# Mutating a nanobody against a Halobacteriales metal-binding protein

Target, a metal-binding protein from Halobacteriales (possibly a single domain): MRKQELLHVHGLLAQVRRFCGERLDEEIDAPGYEKLQLRPNAIHVSKQRHEAAVFALASALSGSGEEPSSSGSTETTGEIRAD

Starting nanobody: EVQLVESGGGLVQAGGSLRLSCAASGFTVSKHSMYWYRQAPGKEREWVAAIKRRGRTYYADSVKGRFTISRDNSKNTVYLQMNSLKPEDTAVYYCNVAKYDYYGYRNGYWGQGTQVTVSS

Modelled complex:
Amino acid sequence: MRKQELLHVHGLLAQVRRFCGERLDEEIDAPGYEKLQLRPNAIHVSKQRHEAAVFALASALSGSGEEPSSSGSTETTGEIRAD
Amino acid sequence: EVQLVESGGGLVQAGGSLRLSCAASGFTVSKHSMYWYRQAPGKEREWVAAIKRRGRTYYADSVKGRFTISRDNSKNTVYLQMNSLKPEDTAVYYCNVAKYDYYGYRNGYWGQGTQVTVSS
Repeated sequence: MRKQELLHVHGLLAQVRRFCGERLDEEIDAPGYEKLQLRPNAIHVSKQRHEAAVFALASALSGSGEEPSSSGSTETTGEIRAD
Repeated sequence: EVQLVESGGGLVQAGGSLRLSCAASGFTVSKHSMYWYRQAPGKEREWVAAIKRRGRTYYADSVKGRFTISRDNSKNTVYLQMNSLKPEDTAVYYCNVAKYDYYGYRNGYWGQGTQVTVSS
């Protein structure tokens, strides 16, 4: 995938997560993504780092790698650290 | 400008109670998830409690049943009621909000912290 295409995918996934949190009140935990500290608009950062961000975001959005709690239990949302 | 100011910390005996306050400005607390974290000396900052935008609350296992997060939207303030305090609860307590920017990145904002010391 070309870097420009990865940048668009990164930006799209970030906006999907934002939409879920802001409009649907469905906050998506993405600790693996947030550890990367890589903004979608960081166009000078390597293609490989944006690829890692895309993978981490996609994993979080597709069920966060954790099943939604089958008991209806809450997830730990306070693990998110944005620096 | 986002600002968070914690208060209500202090020295208390084990088994005691404290109520922490987090006064917010530059945003509306009811429109965002709000969090409490704590950091003991020489340890990493750890999550304690959350209150989601629609009011649902979450707690770390170590504080469940003892701590209660709440908010007063008319005062734009978040609270942490801490009961049955233990020496291991000794830490600086931080209020936190995460906000999405224009690009969809979630940014964190922190207060200065308030010291809680629990003596045996």

The site combines a helical stretch bearing the target's Arg17 and Arg18, an acidic loop from Asp25 to Asp29, and a patch around Tyr33, Arg39 and Pro40. The starting nanobody reaches it mainly through its CDR2 and CDR3 loops. Numbering is sequential along each chain, with no antibody scheme applied.

All structures and binding effects here are computed, and none has been measured in a laboratory. Each step mutates the incumbent, the best design so far, and is compared with it.

## G104N

What happens when Gly104 in CDR3 becomes asparagine? Predicted binding is much weaker, and the start remains the incumbent. The glycine only grazes the target's Ala14, Gln15 and Arg18, and the mutant cannot be placed reliably. There may be little room for a side chain against this helix.

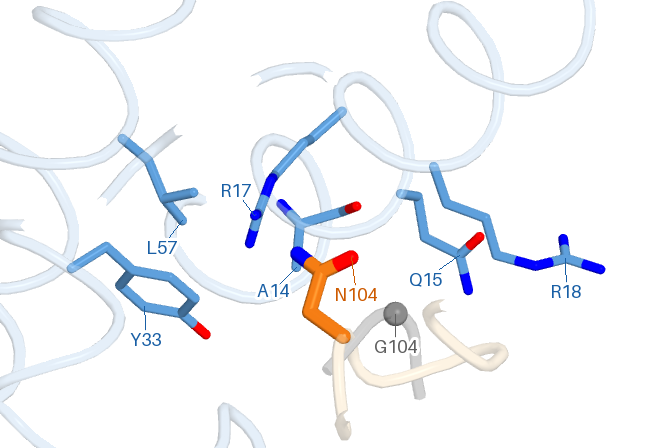
G104N near the target's Ala14, Gln15 and Arg18, with the old side chain gray, the new one orange and target residues blue. These views use one predicted model apiece and draw its polar contacts as dashes; only those that persist from model to model count as bonds in the text.

## Y58L, Y100N and Y105Q

How does the nanobody fare with leucine at CDR2 position 58, asparagine at CDR3 position 100 and glutamine at 105? The modelled interface deteriorates sharply, and the mutations are dropped. Tyr58 has no regular partner, but Tyr100 lies against the target's Arg17, Arg18, Glu22 and Glu27, hydrogen-bonding to the last, while Tyr105 covers Tyr33, Leu38, Arg39 and Pro40. No convincing complex remains. Smaller amides probably cannot replace those broad rings, though no mutation is isolated here.

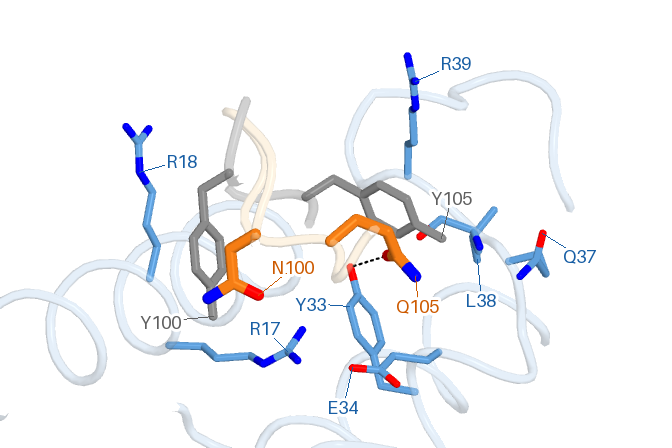
Y100N and Y105Q with the target's Arg17, Arg18, Tyr33, Leu38 and Arg39.

## D101E

What does lengthening Asp101 in CDR3 to glutamate do? It is expected to reduce affinity greatly and is not kept. The aspartate's backbone hydrogen-bonds to the target's Arg18, whereas the mutant finds no dependable binding position. Glutamate has the same backbone and charge, so that contact does not explain the loss.

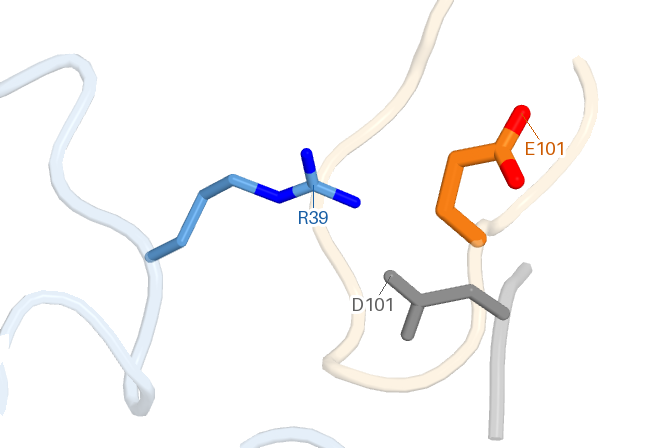
D101E beside the target's Arg39.

## S33I

And if Ser33 in CDR1 becomes isoleucine? The modelled interface improves, making this the incumbent. Serine has no lasting contact, but isoleucine rests against the target's Glu27, plausibly because its longer, nonpolar side chain can reach the glutamate's carbon stem. The nanobody also resettles, and its Arg54 gains a backbone hydrogen bond to the target's Asp25.

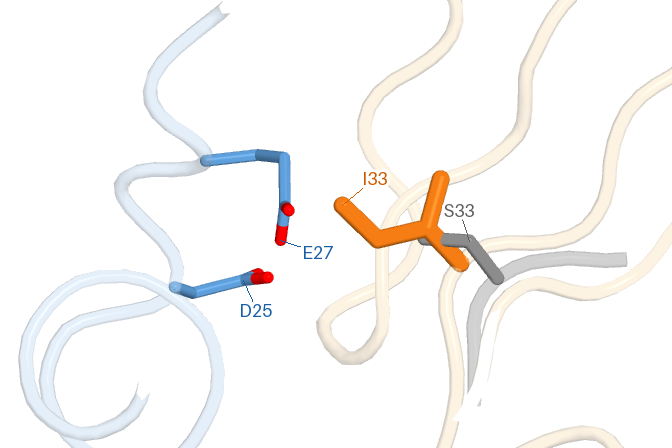
S33I with the target's Asp25 and Glu27.

## K31S, Y58L and G108P

What comes of combining K31S in CDR1, Y58L in CDR2 and G108P in CDR3? Predicted binding is stronger, and all three enter the incumbent. None of these positions touches the target consistently, before or after, but the nanobody moves and its Lys52 gains a salt bridge with the target's Glu26. The benefit appears indirect, perhaps through loop shape, and cannot be assigned to any one mutation.

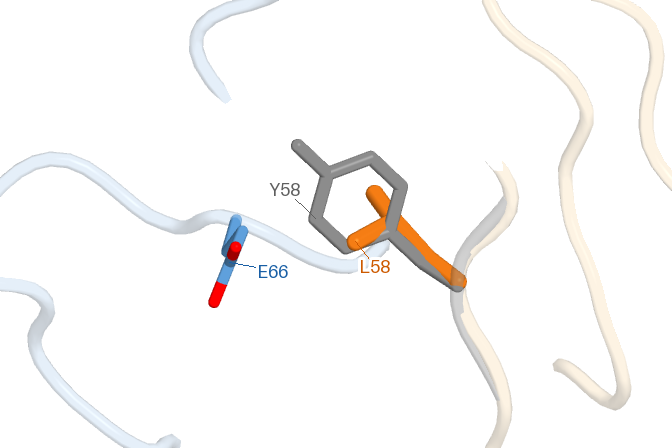
Y58L and the target's Glu66, with the old binder overlaid on the new pose.

## N107E

How does glutamate compare with Asn107 in CDR3? The predicted effect is neutral, so asparagine stays. Its hydrogen bond to the target's Arg39 becomes a salt bridge as the nanobody repositions. The cost of stripping water from a charged group may cancel the added attraction.

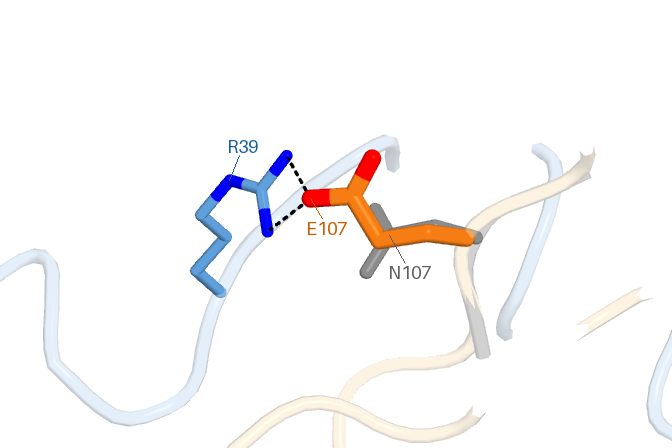
N107E beside the target's Arg39.

## K52Y, L58N and R106E

What follows from K52Y and L58N in CDR2, together with R106E in CDR3? They are expected to hurt badly and are discarded. In the incumbent, Lys52 hydrogen-bonds to the backbone of the target's Asp25 and pairs with Glu26. Arg106 forms salt bridges with Glu27 and Glu34 despite the like charge of Arg17 nearby, and Leu58 has no steady partner. The mutant yields no trustworthy complex. Removing positive charges and adding a negative one beside these acids is a likely cause, though the individual shares are unknown.

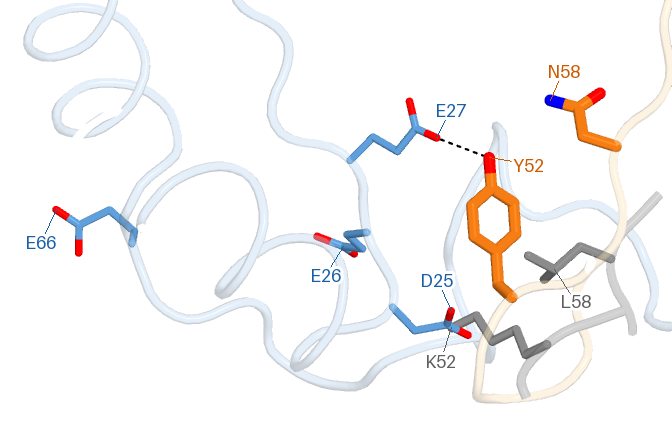
K52Y and L58N with the target's Asp25, Glu26, Glu27 and Glu66.

## Y102D

What if Tyr102 in CDR3 gives way to aspartate? Predicted binding is essentially unchanged, and the incumbent stands. Tyrosine hydrogen-bonds through its backbone to the target's Gln15 and Arg18, and aspartate keeps the Gln15 bond in an adjusted pose. This position seems to work through its main chain, with little need for the ring.

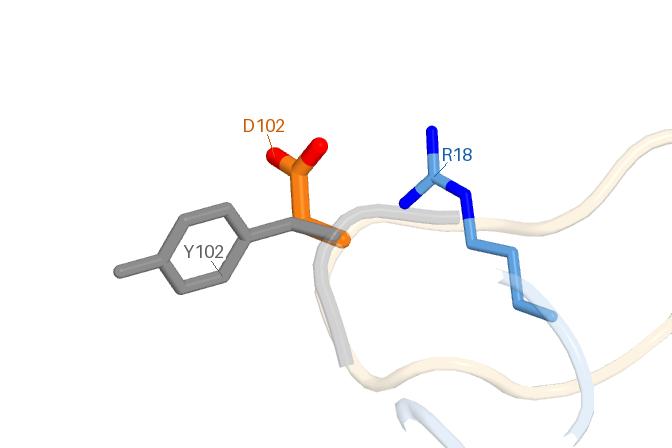
Y102D beside the target's Arg18.

## I33K, K52T and Y103Q

How do I33K in CDR1, K52T in CDR2 and Y103Q in CDR3 work together? The predicted effect is negative, and none is retained. Lys33 leans on the target's Glu27 as isoleucine does. Gln103 extends tyrosine's contact with Asn41, adding hydrogen bonds there and to Gln15, and touching Pro40. Thr52 hydrogen-bonds to Asp25 but lacks lysine's salt bridge to Glu26, and the nanobody's Arg53 loses its bridge to Asp25 as the complex rearranges. A looser hold on the acidic loop may outweigh the new bonds.

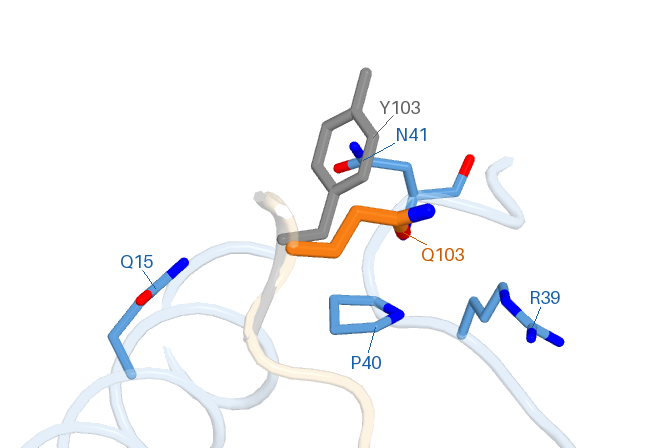
Y103Q with the target's Gln15, Arg39, Pro40 and Asn41.

## L58V

What does shortening Leu58 in CDR2 to valine do? The modelled interface is about as good as before, and leucine stays. Neither residue engages the target consistently. As the nanobody moves, its Arg56 gains a salt bridge with the target's Glu26 while its Lys52 stops pressing against Asp25, possibly an even trade.

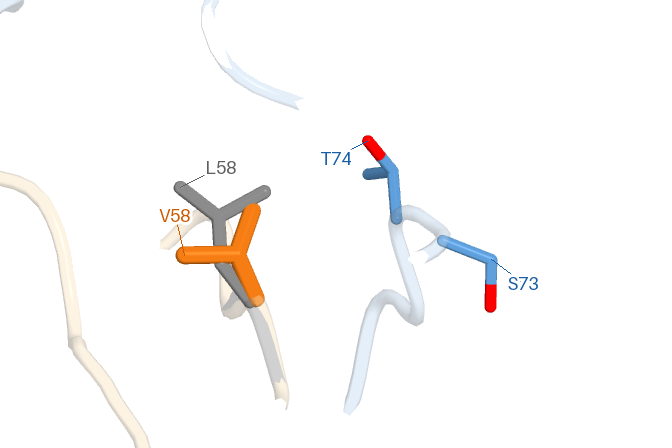
L58V and the target's Ser73 and Thr74, with the old binder overlaid on the new pose.

## R53K

How does lysine perform in place of Arg53 in CDR2? No real change in affinity is expected, so arginine remains. Lysine gives up the salt bridge with the target's Asp25 but keeps close contact and a backbone hydrogen bond with it. It also bonds to the backbone of Glu22 instead of Gly21. Either long, basic side chain appears to suit this helix end.

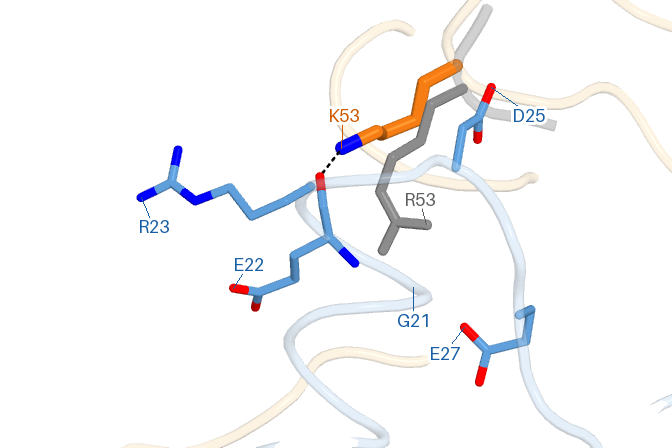
R53K with the target's Gly21, Glu22, Asp25 and Glu27.

## L58F, D101S and R106S

What happens with phenylalanine at CDR2 position 58 and serines at CDR3 positions 101 and 106? Predicted binding is far weaker, and the incumbent holds. Leu58 has no regular contact to lose, but Asp101 bonds through its backbone to the target's Arg18, and Arg106 pairs with Glu27 and Glu34. The mutant has no credible placement. Serine can neither reach as far as arginine nor supply its charge, although any of the three mutations could contribute.

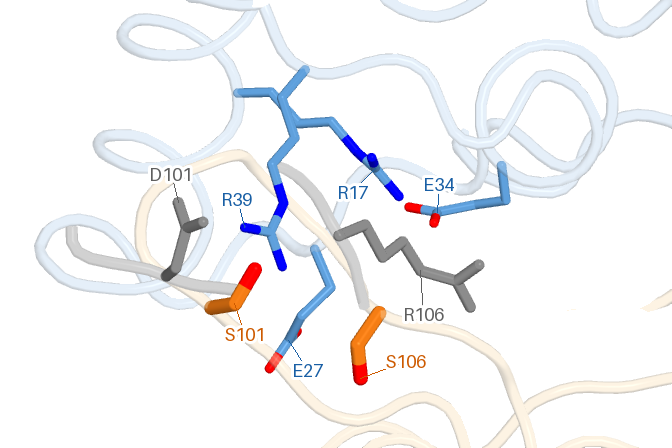
D101S and R106S with the target's Arg17, Glu27, Glu34 and Arg39.

## Y35R

And when Tyr35 in CDR1 becomes arginine? This is expected to enhance affinity, and it joins the incumbent. Tyrosine just brushes the target's Glu27, whereas arginine forms a salt bridge with Asp29. In the adjusted complex, the nanobody's Arg106 also pairs with Asp29 and its Arg53 settles against Gly21. A long, positive side chain seems to recruit another of the loop's acids.

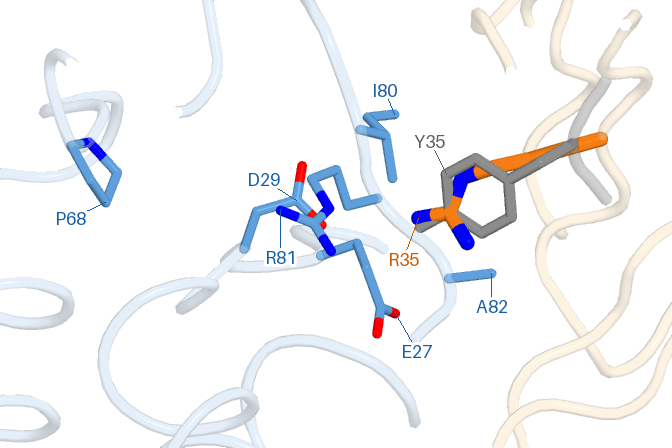
Y35R with the target's Glu27 and Asp29 among the surrounding residues.

## R53A, Y103E and G104S

What results from R53A in CDR2 with Y103E and G104S in CDR3? The predicted effect is strongly negative, and the set is rejected. Glu103 adds a salt bridge with the target's Arg39 and a hydrogen bond to Asn41, and Ser104 presses against the helix that glycine only skims. Ala53 keeps a backbone bond to Asp25 but loses arginine's bridges to Asp25 and Glu27 and its contacts with Gly21 and Glu22. The nanobody's Arg35 switches from Asp29 to Glu27, and its Tyr100 leaves Arg17. Lost charge pairing and crowding at position 104 are both plausible causes.

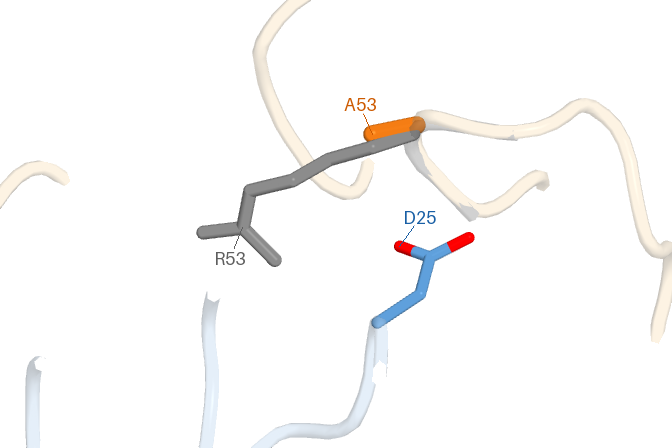
R53A and the target's Asp25, with the old binder overlaid on the new pose.

## Y105R

What about arginine for Tyr105 in CDR3? The modelled interface deteriorates severely, so tyrosine stays. Its ring lies against the target's Tyr33, Arg39 and Pro40, and with arginine no reliable binding arrangement emerges. This patch probably favors an aromatic surface, and Arg39 may repel another positive charge.

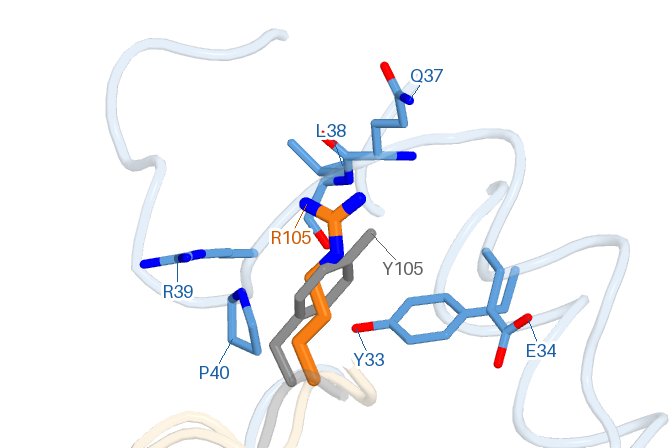
Y105R with the target's Tyr33, Leu38, Arg39 and Pro40.

## L58D

How does aspartate fare in place of Leu58 in CDR2? It is expected to hurt and is not adopted. Neither residue has a stable target contact, yet the nanobody shifts: its Lys52 loses hold of the target's Asp25, and its Arg54 loses a hydrogen bond to the backbone of Arg23. Extra negative charge may unsettle CDR2 against such an acidic target.

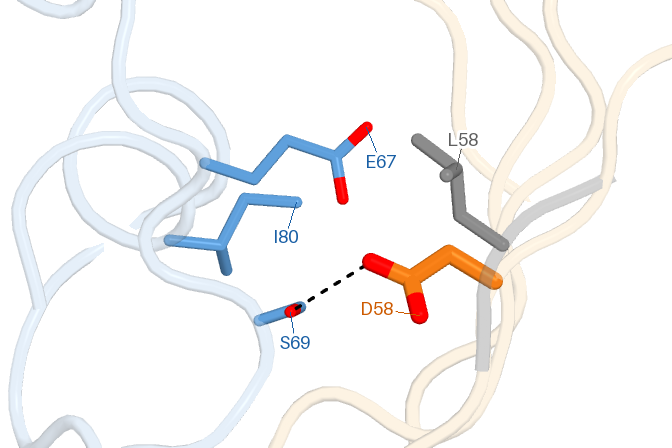
L58D with the target's Glu67, Ser69 and Ile80.

## The resulting design

The best design overall carries K31S, S33I, Y35R, Y58L and G108P. Its interface is modelled with confidence, and its predicted binding is much stronger than the start's.

Final sequence: EVQLVESGGGLVQAGGSLRLSCAASGFTVSSHIMRWYRQAPGKEREWVAAIKRRGRTLYADSVKGRFTISRDNSKNTVYLQMNSLKPEDTAVYYCNVAKYDYYGYRNPYWGQGTQVTVSS

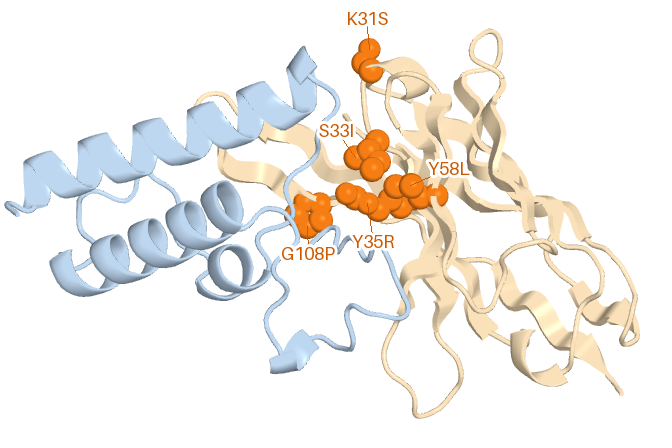
The whole final complex, with the target pale blue, the binder pale orange and side chains that differ from the start as orange spheres.

## What this target wants

The predictions favor long, basic side chains facing the target's acids. The nanobody's Lys52, Arg53 and Arg54 gather around Asp25, with lysine tolerated at 53. Arg35 pairs with Asp29, Arg106 reaches Glu27, Asp29 and Glu34, and nonpolar Ile33 rests against Glu27.

In CDR3, they favor Tyr105 on the target's Tyr33, Arg39 and Pro40, glycine at 104 beside the helix, and aspartate at 101, which in the final model pairs with Arg39. Tyr100 also makes broad contact, though it is never mutated alone. Positions 102 and 107 accept an acid without predicted gain, and leucine or valine serves at 58.

The predictions argue against asparagine at 104, glutamate at 101, arginine at 105 and aspartate at 58. Every combination that removes a basic residue at 52, 53 or 106 also fares worse, even when it adds contacts elsewhere.